A lone aspartate is the only acidic residue at this site on the DUF3747 domain-containing protein from Cyanophyceae. Around it lie a short helix, nonpolar side chains, several basic residues and a proline-rich loop.

Target sequence: MLKQRLHSLGLLTLTCISLGIGSGPAWGSQFGQKDVDQTKYAVVAMPIARGGYKLLVVEQVSNKRPCWAENGVQPTVIDPLLATFDFTGICGRSMDSNGYSIRVEQQDLGMEYRLSVEQQENELYLVGVRNRGGVEAKMVIGRTNGLVPGAFLKINLEPNWRITRRTFEERTLGHVYFTSDSIQAAFTPAAIQANPAPPATPVVSQTDAPVSPNTPTLPKPQAPQPITN

Starting binder, a 91-residue miniprotein: DSFEELKKAMSKFFEEMEKFYKKHGKDEKFNEIYDDFKEADSLEDLYEILSESYNAIQELIDDDDDDDQDLKLLRMAIRSFLMVMRAEEEE

Computed backbone of the complex, before any changes:
Amino acid sequence: MLKQRLHSLGLLTLTCISLGIGSGPAWGSQFGQKDVDQTKYAVVAMPIARGGYKLLVVEQVSNKRPCWAENGVQPTVIDPLLATFDFTGICGRSMDSNGYSIRVEQQDLGMEYRLSVEQQENELYLVGVRNRGGVEAKMVIGRTNGLVPGAFLKINLEPNWRITRRTFEERTLGHVYFTSDSIQAAFTPAAIQANPAPPATPVVSQTDAPVSPNTPTLPKPQAPQPITN
Amino acid sequence: DSFEELKKAMSKFFEEMEKFYKKHGKDEKFNEIYDDFKEADSLEDLYEILSESYNAIQELIDDDDDDDQDLKLLRMAIRSFLMVMRAEEEE
């Protein structure tokens, strides 16, 4: 009696799965991606008051005012310039999964993976973590290359990761993708670099002002420090 | 809760800020801001205090011909607190 009812339930479940095949996936396939100027984006680890870090993505939409500044190396501290002016039409800002997700091999993985900022020893990692937990490896998307407690820190993307923008019917949307072209590469992080010597020739970034050789190390500005008891 | 933890973090910021107000002979202005901070009891109060602190630091920067990097770091810290406040407000 119980086995027959379980078999009947199993058959009904199989029938429902078959009926669902034709309608489920077409919705998500309408979104595309557009490559963008990577220098127009800052990927940032933002400390939060209750402890831990939140992912912040800032876009330089127009050149009217700088949206952020960078200070130092290994790690690079982010000054969130957009915090103190009306950035409407000048900067873009995404701070949660409504504003950003993971896309691999032109597949939006936002339903399966979440973006998380995790500390490992003396730096922060941007990782993709499966929503339903499991033993599967994490995607390593980027790292800070150092840690200054309480500071906003630049996340440097791993070589096989880049920013793209969501598109719909050739229209560019506000949603930001962390994008890789290969699922295998997405799960194969680059080797951790030892602190490389500075280049023999000066490297001048277009957004960095020249700094004297004696510029102080990026201090620990008293940005919000996560304190959890 | 967010208010208590943010106010605790801002207390350390005000310790650093006091040093620079003394250096610039502006103790009275610091004491005014700090008195308001001690009385703060909401996220809105903290936002107003951060805005007042930003304006006051910016005034010191504008008046200072020496391009004081420590004032710029305090200004960056205030921007960082304001970003956290905007994030908490949007949640």

The binder docks mainly through its fourth helix, with Arg79 facing that aspartate, target Asp79, and Met83 lying against target Leu56 and Phe152. Every structure and binding effect here is computed, not measured. Each trial is built on and compared with the reference, the best design up to that point. Substitutions always refer to the binder.

## Trial 1

Phe13→Tyr/Leu73→Lys/Arg79→His/Leu82→Lys ranks far lower than the starting design. The variant has no reliable docked position. In the reference, Arg79 forms a salt bridge with target Asp79, hydrogen-bonds to Thr84 and lies along the residues between them. Histidine, shorter and mostly uncharged, probably cannot do the same, though the two new lysines also replace nonpolar residues at the interface's edge.

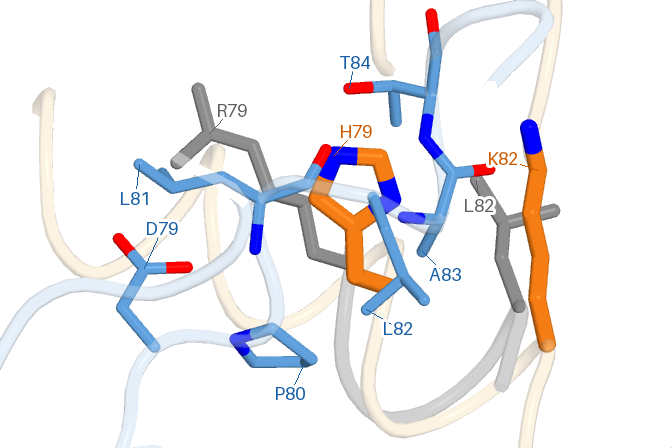
Arg79→His/Leu82→Lys laid onto the reference pose near target Asp79 and Thr84, with old side chains gray, new ones orange and target residues blue. In every panel, a dashed line is a polar contact in that particular model; the text counts only contacts that most of the models share.

## Trial 2

Lys8→Met/Leu73→Gln/Arg79→Lys/Arg86→Gln is predicted to bind much more weakly. The binder docks differently. Lys79 keeps the salt bridge to target Asp79 but loses the Thr84 hydrogen bond and the Leu81 contact. Gln73 and Gln86 gain hydrogen bonds to the target's Pro149 backbone and Arg93, respectively, while Met8 stays clear. Positive charge alone may be insufficient at position 79.

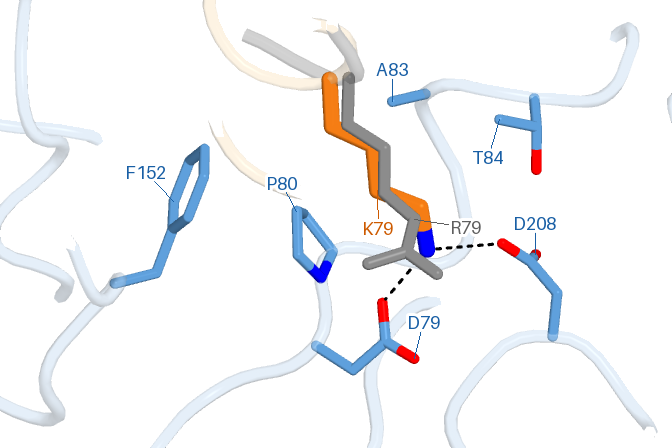
Arg79→Lys near target Asp79, Pro80 and Thr84, with the old binder laid onto the new pose.

## Trial 3

With Lys12→Arg/Phe13→Leu/Leu82→Phe/Met83→Phe, the design ranks far lower. No dependable pose emerges. In the reference, Met83 rests among target Leu56, Pro80, Leu82, Ala83 and Phe152, binder Leu82 only grazes the target, and positions 12 and 13 make no lasting contact. Adjacent aromatic rings could crowd the interface, or Leu13 could disturb the binder's own packing; the trial cannot separate these possibilities.

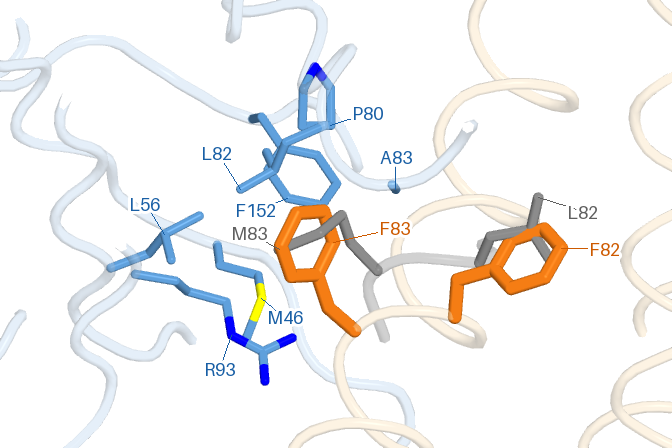
Leu82→Phe/Met83→Phe near target Leu56, Ala83 and Phe152.

## Trial 4

Predicted binding is much weaker for Arg79→Phe/Glu91→Lys. The complex cannot be modelled with confidence. Both original residues form salt bridges, Arg79 with target Asp79 and Glu91, just past the fourth helix, with target Lys54. Phenylalanine cannot pair with an acid, and lysine would face a like charge, so either could contribute.

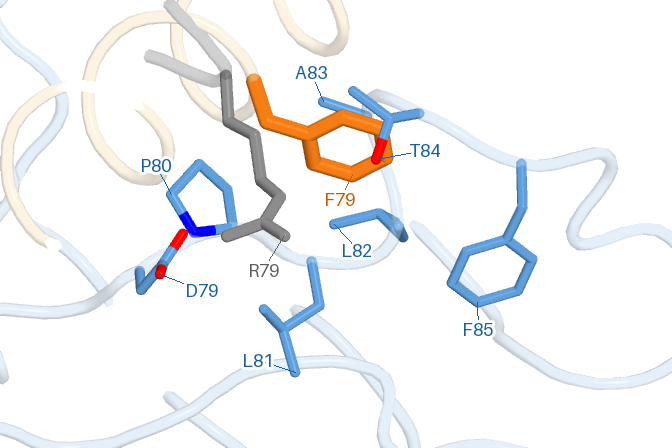
Arg79→Phe laid onto the reference pose near target Asp79, Leu81 and Thr84.

## Trial 5

Glu5→Asp/Leu73→Lys/Arg79→Glu/Glu90→Ser ranks far below the reference. Its placement on the target is uncertain. Glu79 would set an acid against target Asp79, and Ser90 cannot keep the glutamate's salt bridge to target Arg93. These are more obvious suspects than shortening Glu5, which touches target Ala49, but none is tested alone.

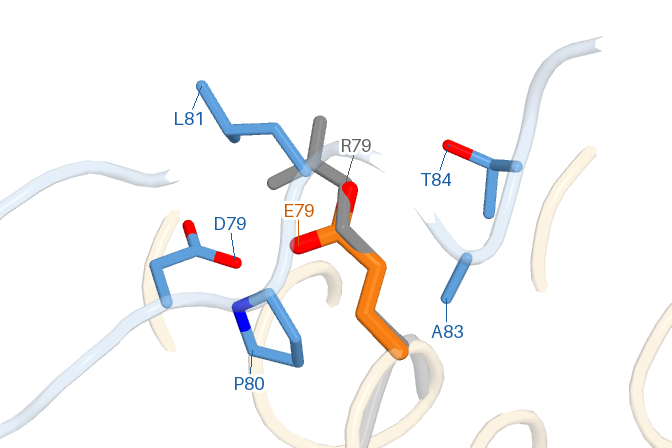
Arg79→Glu laid onto the reference pose near target Asp79 and Thr84.

## Trial 6

Met76→Arg/Ala77→Thr is expected to bind far more weakly. No trustworthy complex results. Met76 lies against the target strand at Val77 and Asp79, and Ala77 brushes Pro221 to Ala223. An arginine might seem suited to the nearby acid, but it may cover the valine poorly and compete with binder Arg79. Threonine's branched side chain is also less favorable in a helix than alanine.

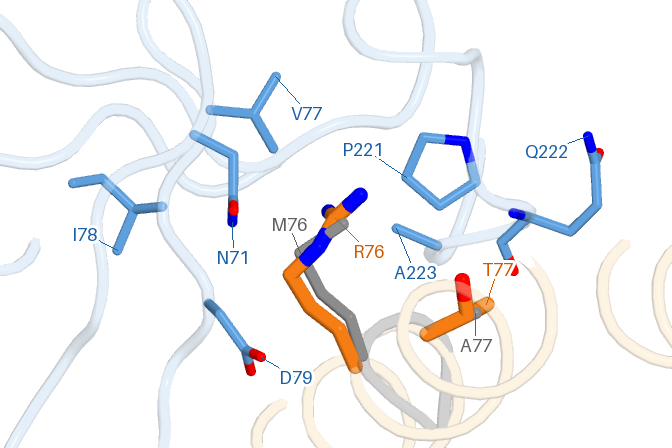
Met76→Arg/Ala77→Thr laid onto the reference pose near target Val77, Asp79 and Pro221.

## Trial 7

The pair Arg79→Ala/Ser80→Ala ranks much lower. The binder finds no well-defined position. Alanine suits a helix but offers neither the charge nor the reach of Arg79. Ser80, which touches target Phe152 and Ala223, loses only a hydroxyl, making the arginine the likelier cause.

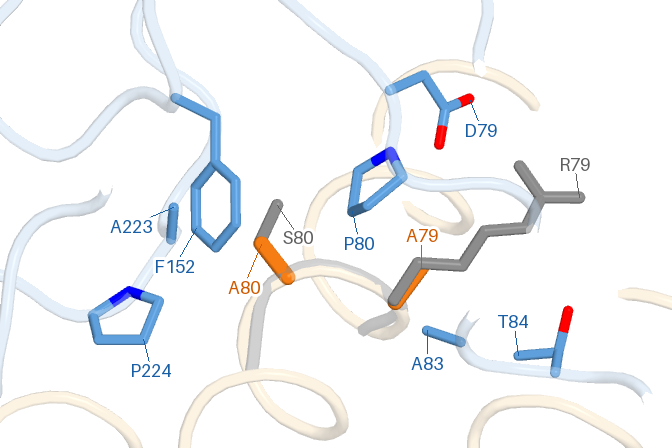
Arg79→Ala/Ser80→Ala laid onto the reference pose near target Asp79, Thr84 and Phe152.

## Trial 8

Ala77→Phe/Met83→Phe is predicted to bind more tightly and becomes the reference. Phe83 keeps methionine's contacts and extends to target Met46, Arg93 and Met95, suggesting that a broad ring fills this largely nonpolar pocket more completely. Phe77 meets target Ala151. As the pose shifts, binder Val84 reaches Met46, while binder Tyr54 loses its hydrogen bond to Thr84.

The two rings share the credit. Phe83 also appears in trial 3, so that loss probably reflects the substitutions accompanying it there.

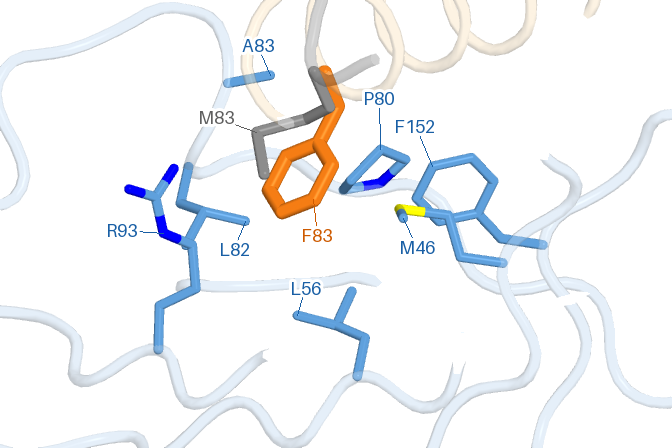
Met83→Phe near target Met46, Leu56, Arg93 and Phe152, with the old binder laid onto the new pose.

## Trial 9

Glu5→Ala/Glu44→Arg leaves the ranking about level, and the reference stays. Glu5, on the first helix, now touches target Ala49 and Arg50, whereas alanine keeps only Ala49. Position 44 is out of contact in both designs. Glutamate's contact with Arg50 seems to add little.

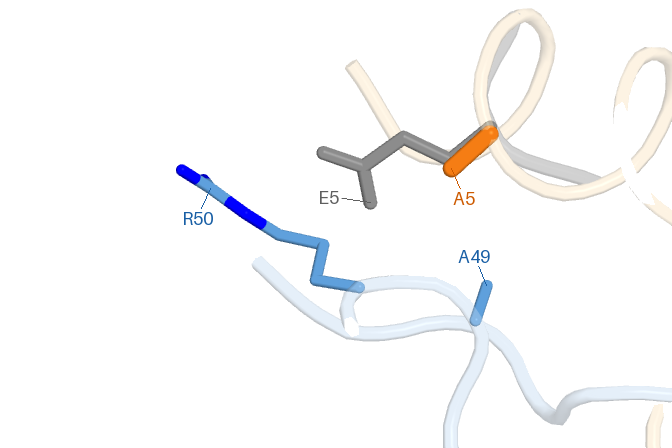
Glu5→Ala near target Ala49 and Arg50, with the old binder laid onto the new pose.

## Trial 10

For Ser2→Leu/Glu5→Tyr/Glu44→Met/Arg79→Gln, predicted binding is far weaker. The docking becomes unreliable. Glutamine can donate hydrogen bonds but cannot replace Arg79's salt bridge with target Asp79. Positions 2 and 44 are off the interface in the reference, although a bulky Tyr5 beside target Ala49 and Arg50 could add to the loss.

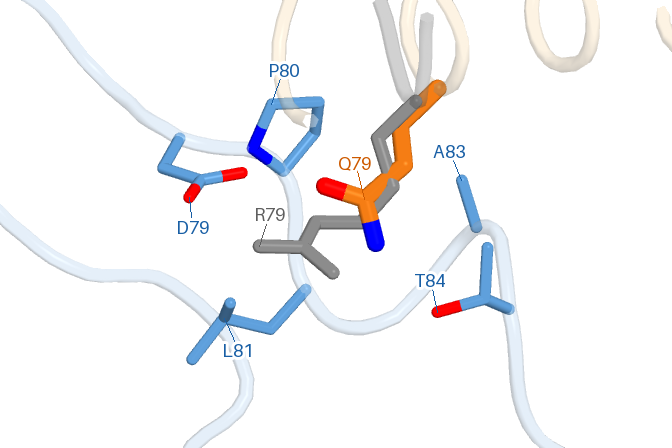
Arg79→Gln laid onto the reference pose near target Asp79, Pro80 and Thr84.

## Trial 11

Glu5→Asp/Leu82→Ile ranks higher, and both substitutions are carried forward. Asp5 touches target Ala49 and Arg50 just as glutamate does. Ile82 rests against target Ala83, where leucine only skims Thr84. Isoleucine's branched shape may fit this edge more closely, but the pose also shifts, and the small contact changes do not clearly explain the gain.

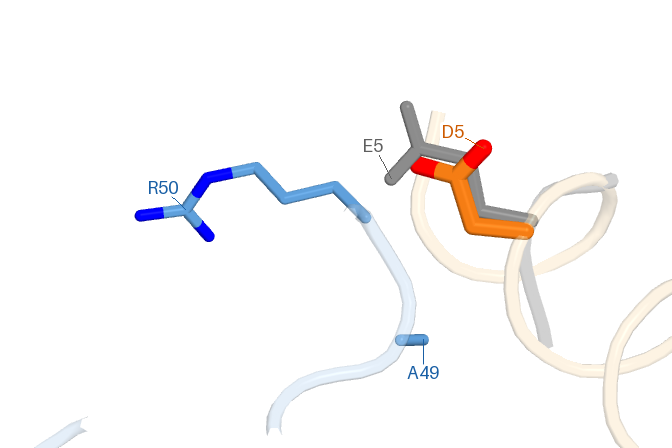
Glu5→Asp near target Ala49 and Arg50, with the old binder laid onto the new pose.

## Trial 12

Lys8→Arg/Glu91→Gln makes no appreciable difference to predicted binding and is not kept. Position 8 stays off the target. Gln91 gives up the salt bridge to target Lys54 and retains only a glancing contact. This terminal ion pair appears dispensable, perhaps because it is exposed to water, which points further toward position 79 in trial 4.

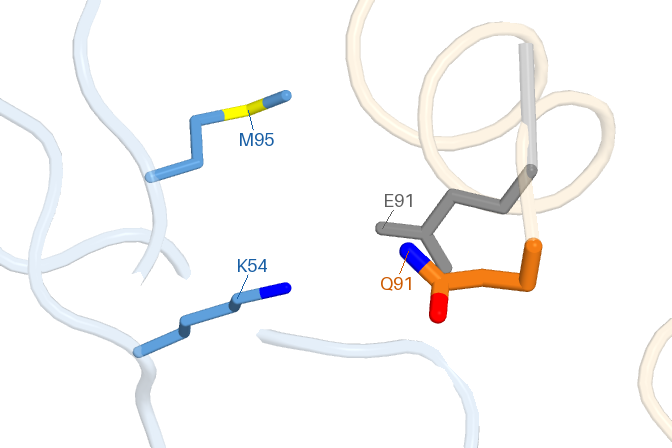
Glu91→Gln near target Lys54 and Met95.

## Trial 13

Lys8→Arg/Asp35→Asn ranks about the same, leaving the reference unchanged. These positions, on the first and second helices, make no persistent target contact before or after. That fits the flat result, despite a shift in pose.

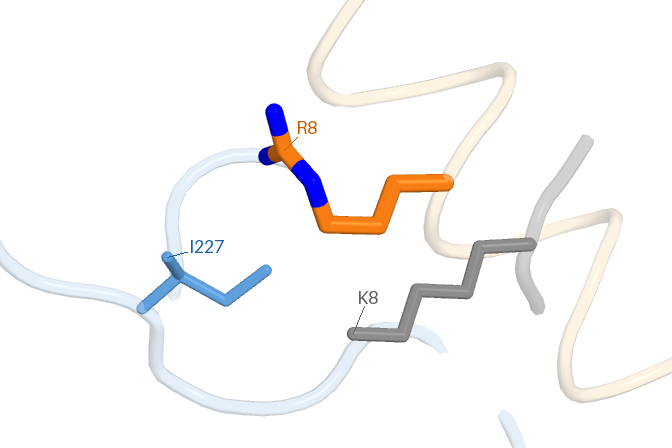
Lys8→Arg, drawn with target Ile227.

## Trial 14

Tighter binding is predicted for Leu6→His/Lys8→Arg/Glu18→Tyr/Asp35→Asn, which becomes the reference. His6 touches target Ala49, as leucine does, and the other substituted residues stay off the target. In the shifted pose, binder Asp5 forms a salt bridge with target Arg50 and binder Glu88 hydrogen-bonds to the Ala49 backbone, while Phe83 leaves target Pro80.

Since Arg8 and Asn35 together are neutral in trial 13, His6 or Tyr18 probably matters, perhaps by reseating the first helix.

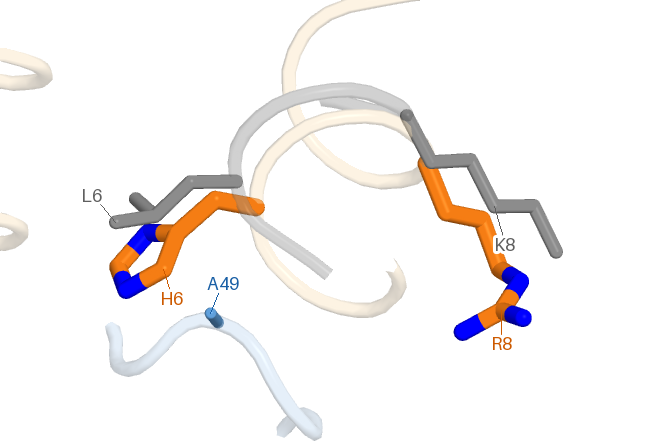
Leu6→His/Lys8→Arg, drawn with target Ala49.

## Trial 15

Tyr18→Phe/Phe20→Ala/Phe81→Val/Phe83→Met ranks far lower. Ala20 and Val81 lose the contacts their rings make with target Pro221 and Pro216, respectively. Met83 regains Pro80 but no longer reaches target Met46, Arg93 or Met95. Position 18 remains out of contact. The shifted binder also loses Phe77's contact with Ala151 and Asp5's with Ala49 and Arg50.

Aromatic rings stack well on proline and often support a binder's core, so removing several probably costs both packing and stability.

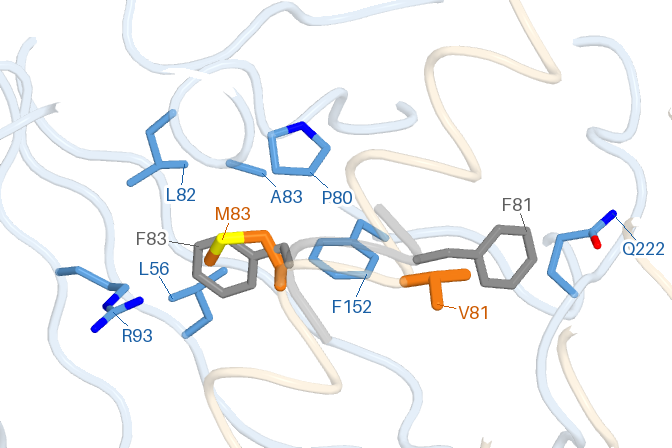
Phe81→Val/Phe83→Met, drawn with target Leu56, Arg93, Phe152 and Gln222.

## Trial 16

Predicted binding is essentially unchanged by Lys38→Gln/Leu73→Met, and neither substitution is kept. Met73 settles against target Pro219, which leucine only grazes, and position 38 stays clear. Binder Asp5 loses its salt bridge to target Arg50. The changes may offset each other, or both may be minor.

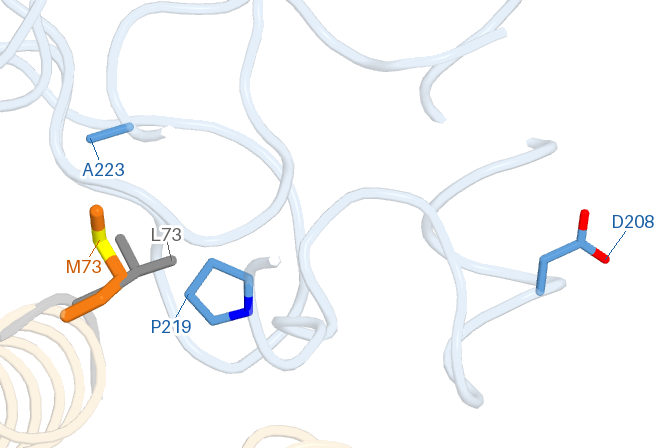
Leu73→Met near target Pro219 and Ala223.

## The final design

The best design is that of trial 14, which ranks far higher than the start and has a confidently modelled interface. It carries Glu5→Asp/Leu6→His/Lys8→Arg/Glu18→Tyr/Asp35→Asn/Ala77→Phe/Leu82→Ile/Met83→Phe.

Final sequence: DSFEDHKRAMSKFFEEMYKFYKKHGKDEKFNEIYNDFKEADSLEDLYEILSESYNAIQELIDDDDDDDQDLKLLRMFIRSFIFVMRAEEEE

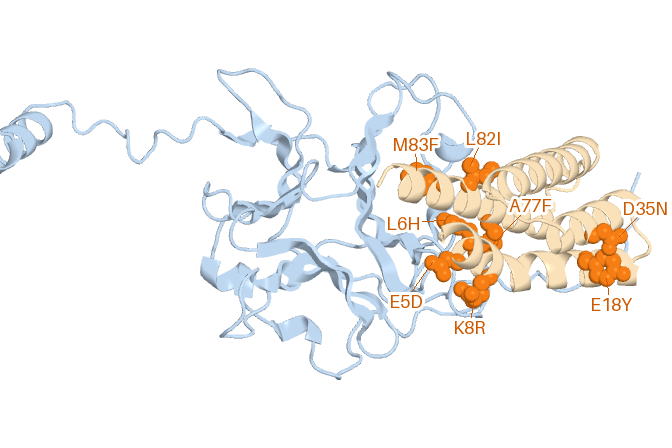
The final complex, with the target pale blue, the binder pale orange and side chains that differ from the start as orange spheres.

## What the target wants

The predictions favor a fourth helix anchored at binder positions 79 and 83. Arginine at 79 pairs with target Asp79 and hydrogen-bonds to Thr84. Every variant replacing it ranks far lower, even with lysine, although it is never changed alone. At 83, the favored designs have phenylalanine among target Met46, Leu56, Met95 and Phe152.

Around these anchors, the predictions favor nonpolar side chains: binder Met76 on target Val77, Val84 on Met46 and Phe152, and Phe20, Phe77 and Phe81 against the proline-rich loop. At the rim, the favored combination includes binder Asp5 and His6 by target Ala49, and isoleucine at 82. Salt bridges from positions 5 and 91 appear optional, while that from binder Glu90 to target Arg93 is not tested separately.

The changes to avoid, on these predictions, are replacing Arg79, combining arginine at 76 with threonine at 77, and shrinking the interface phenylalanines together.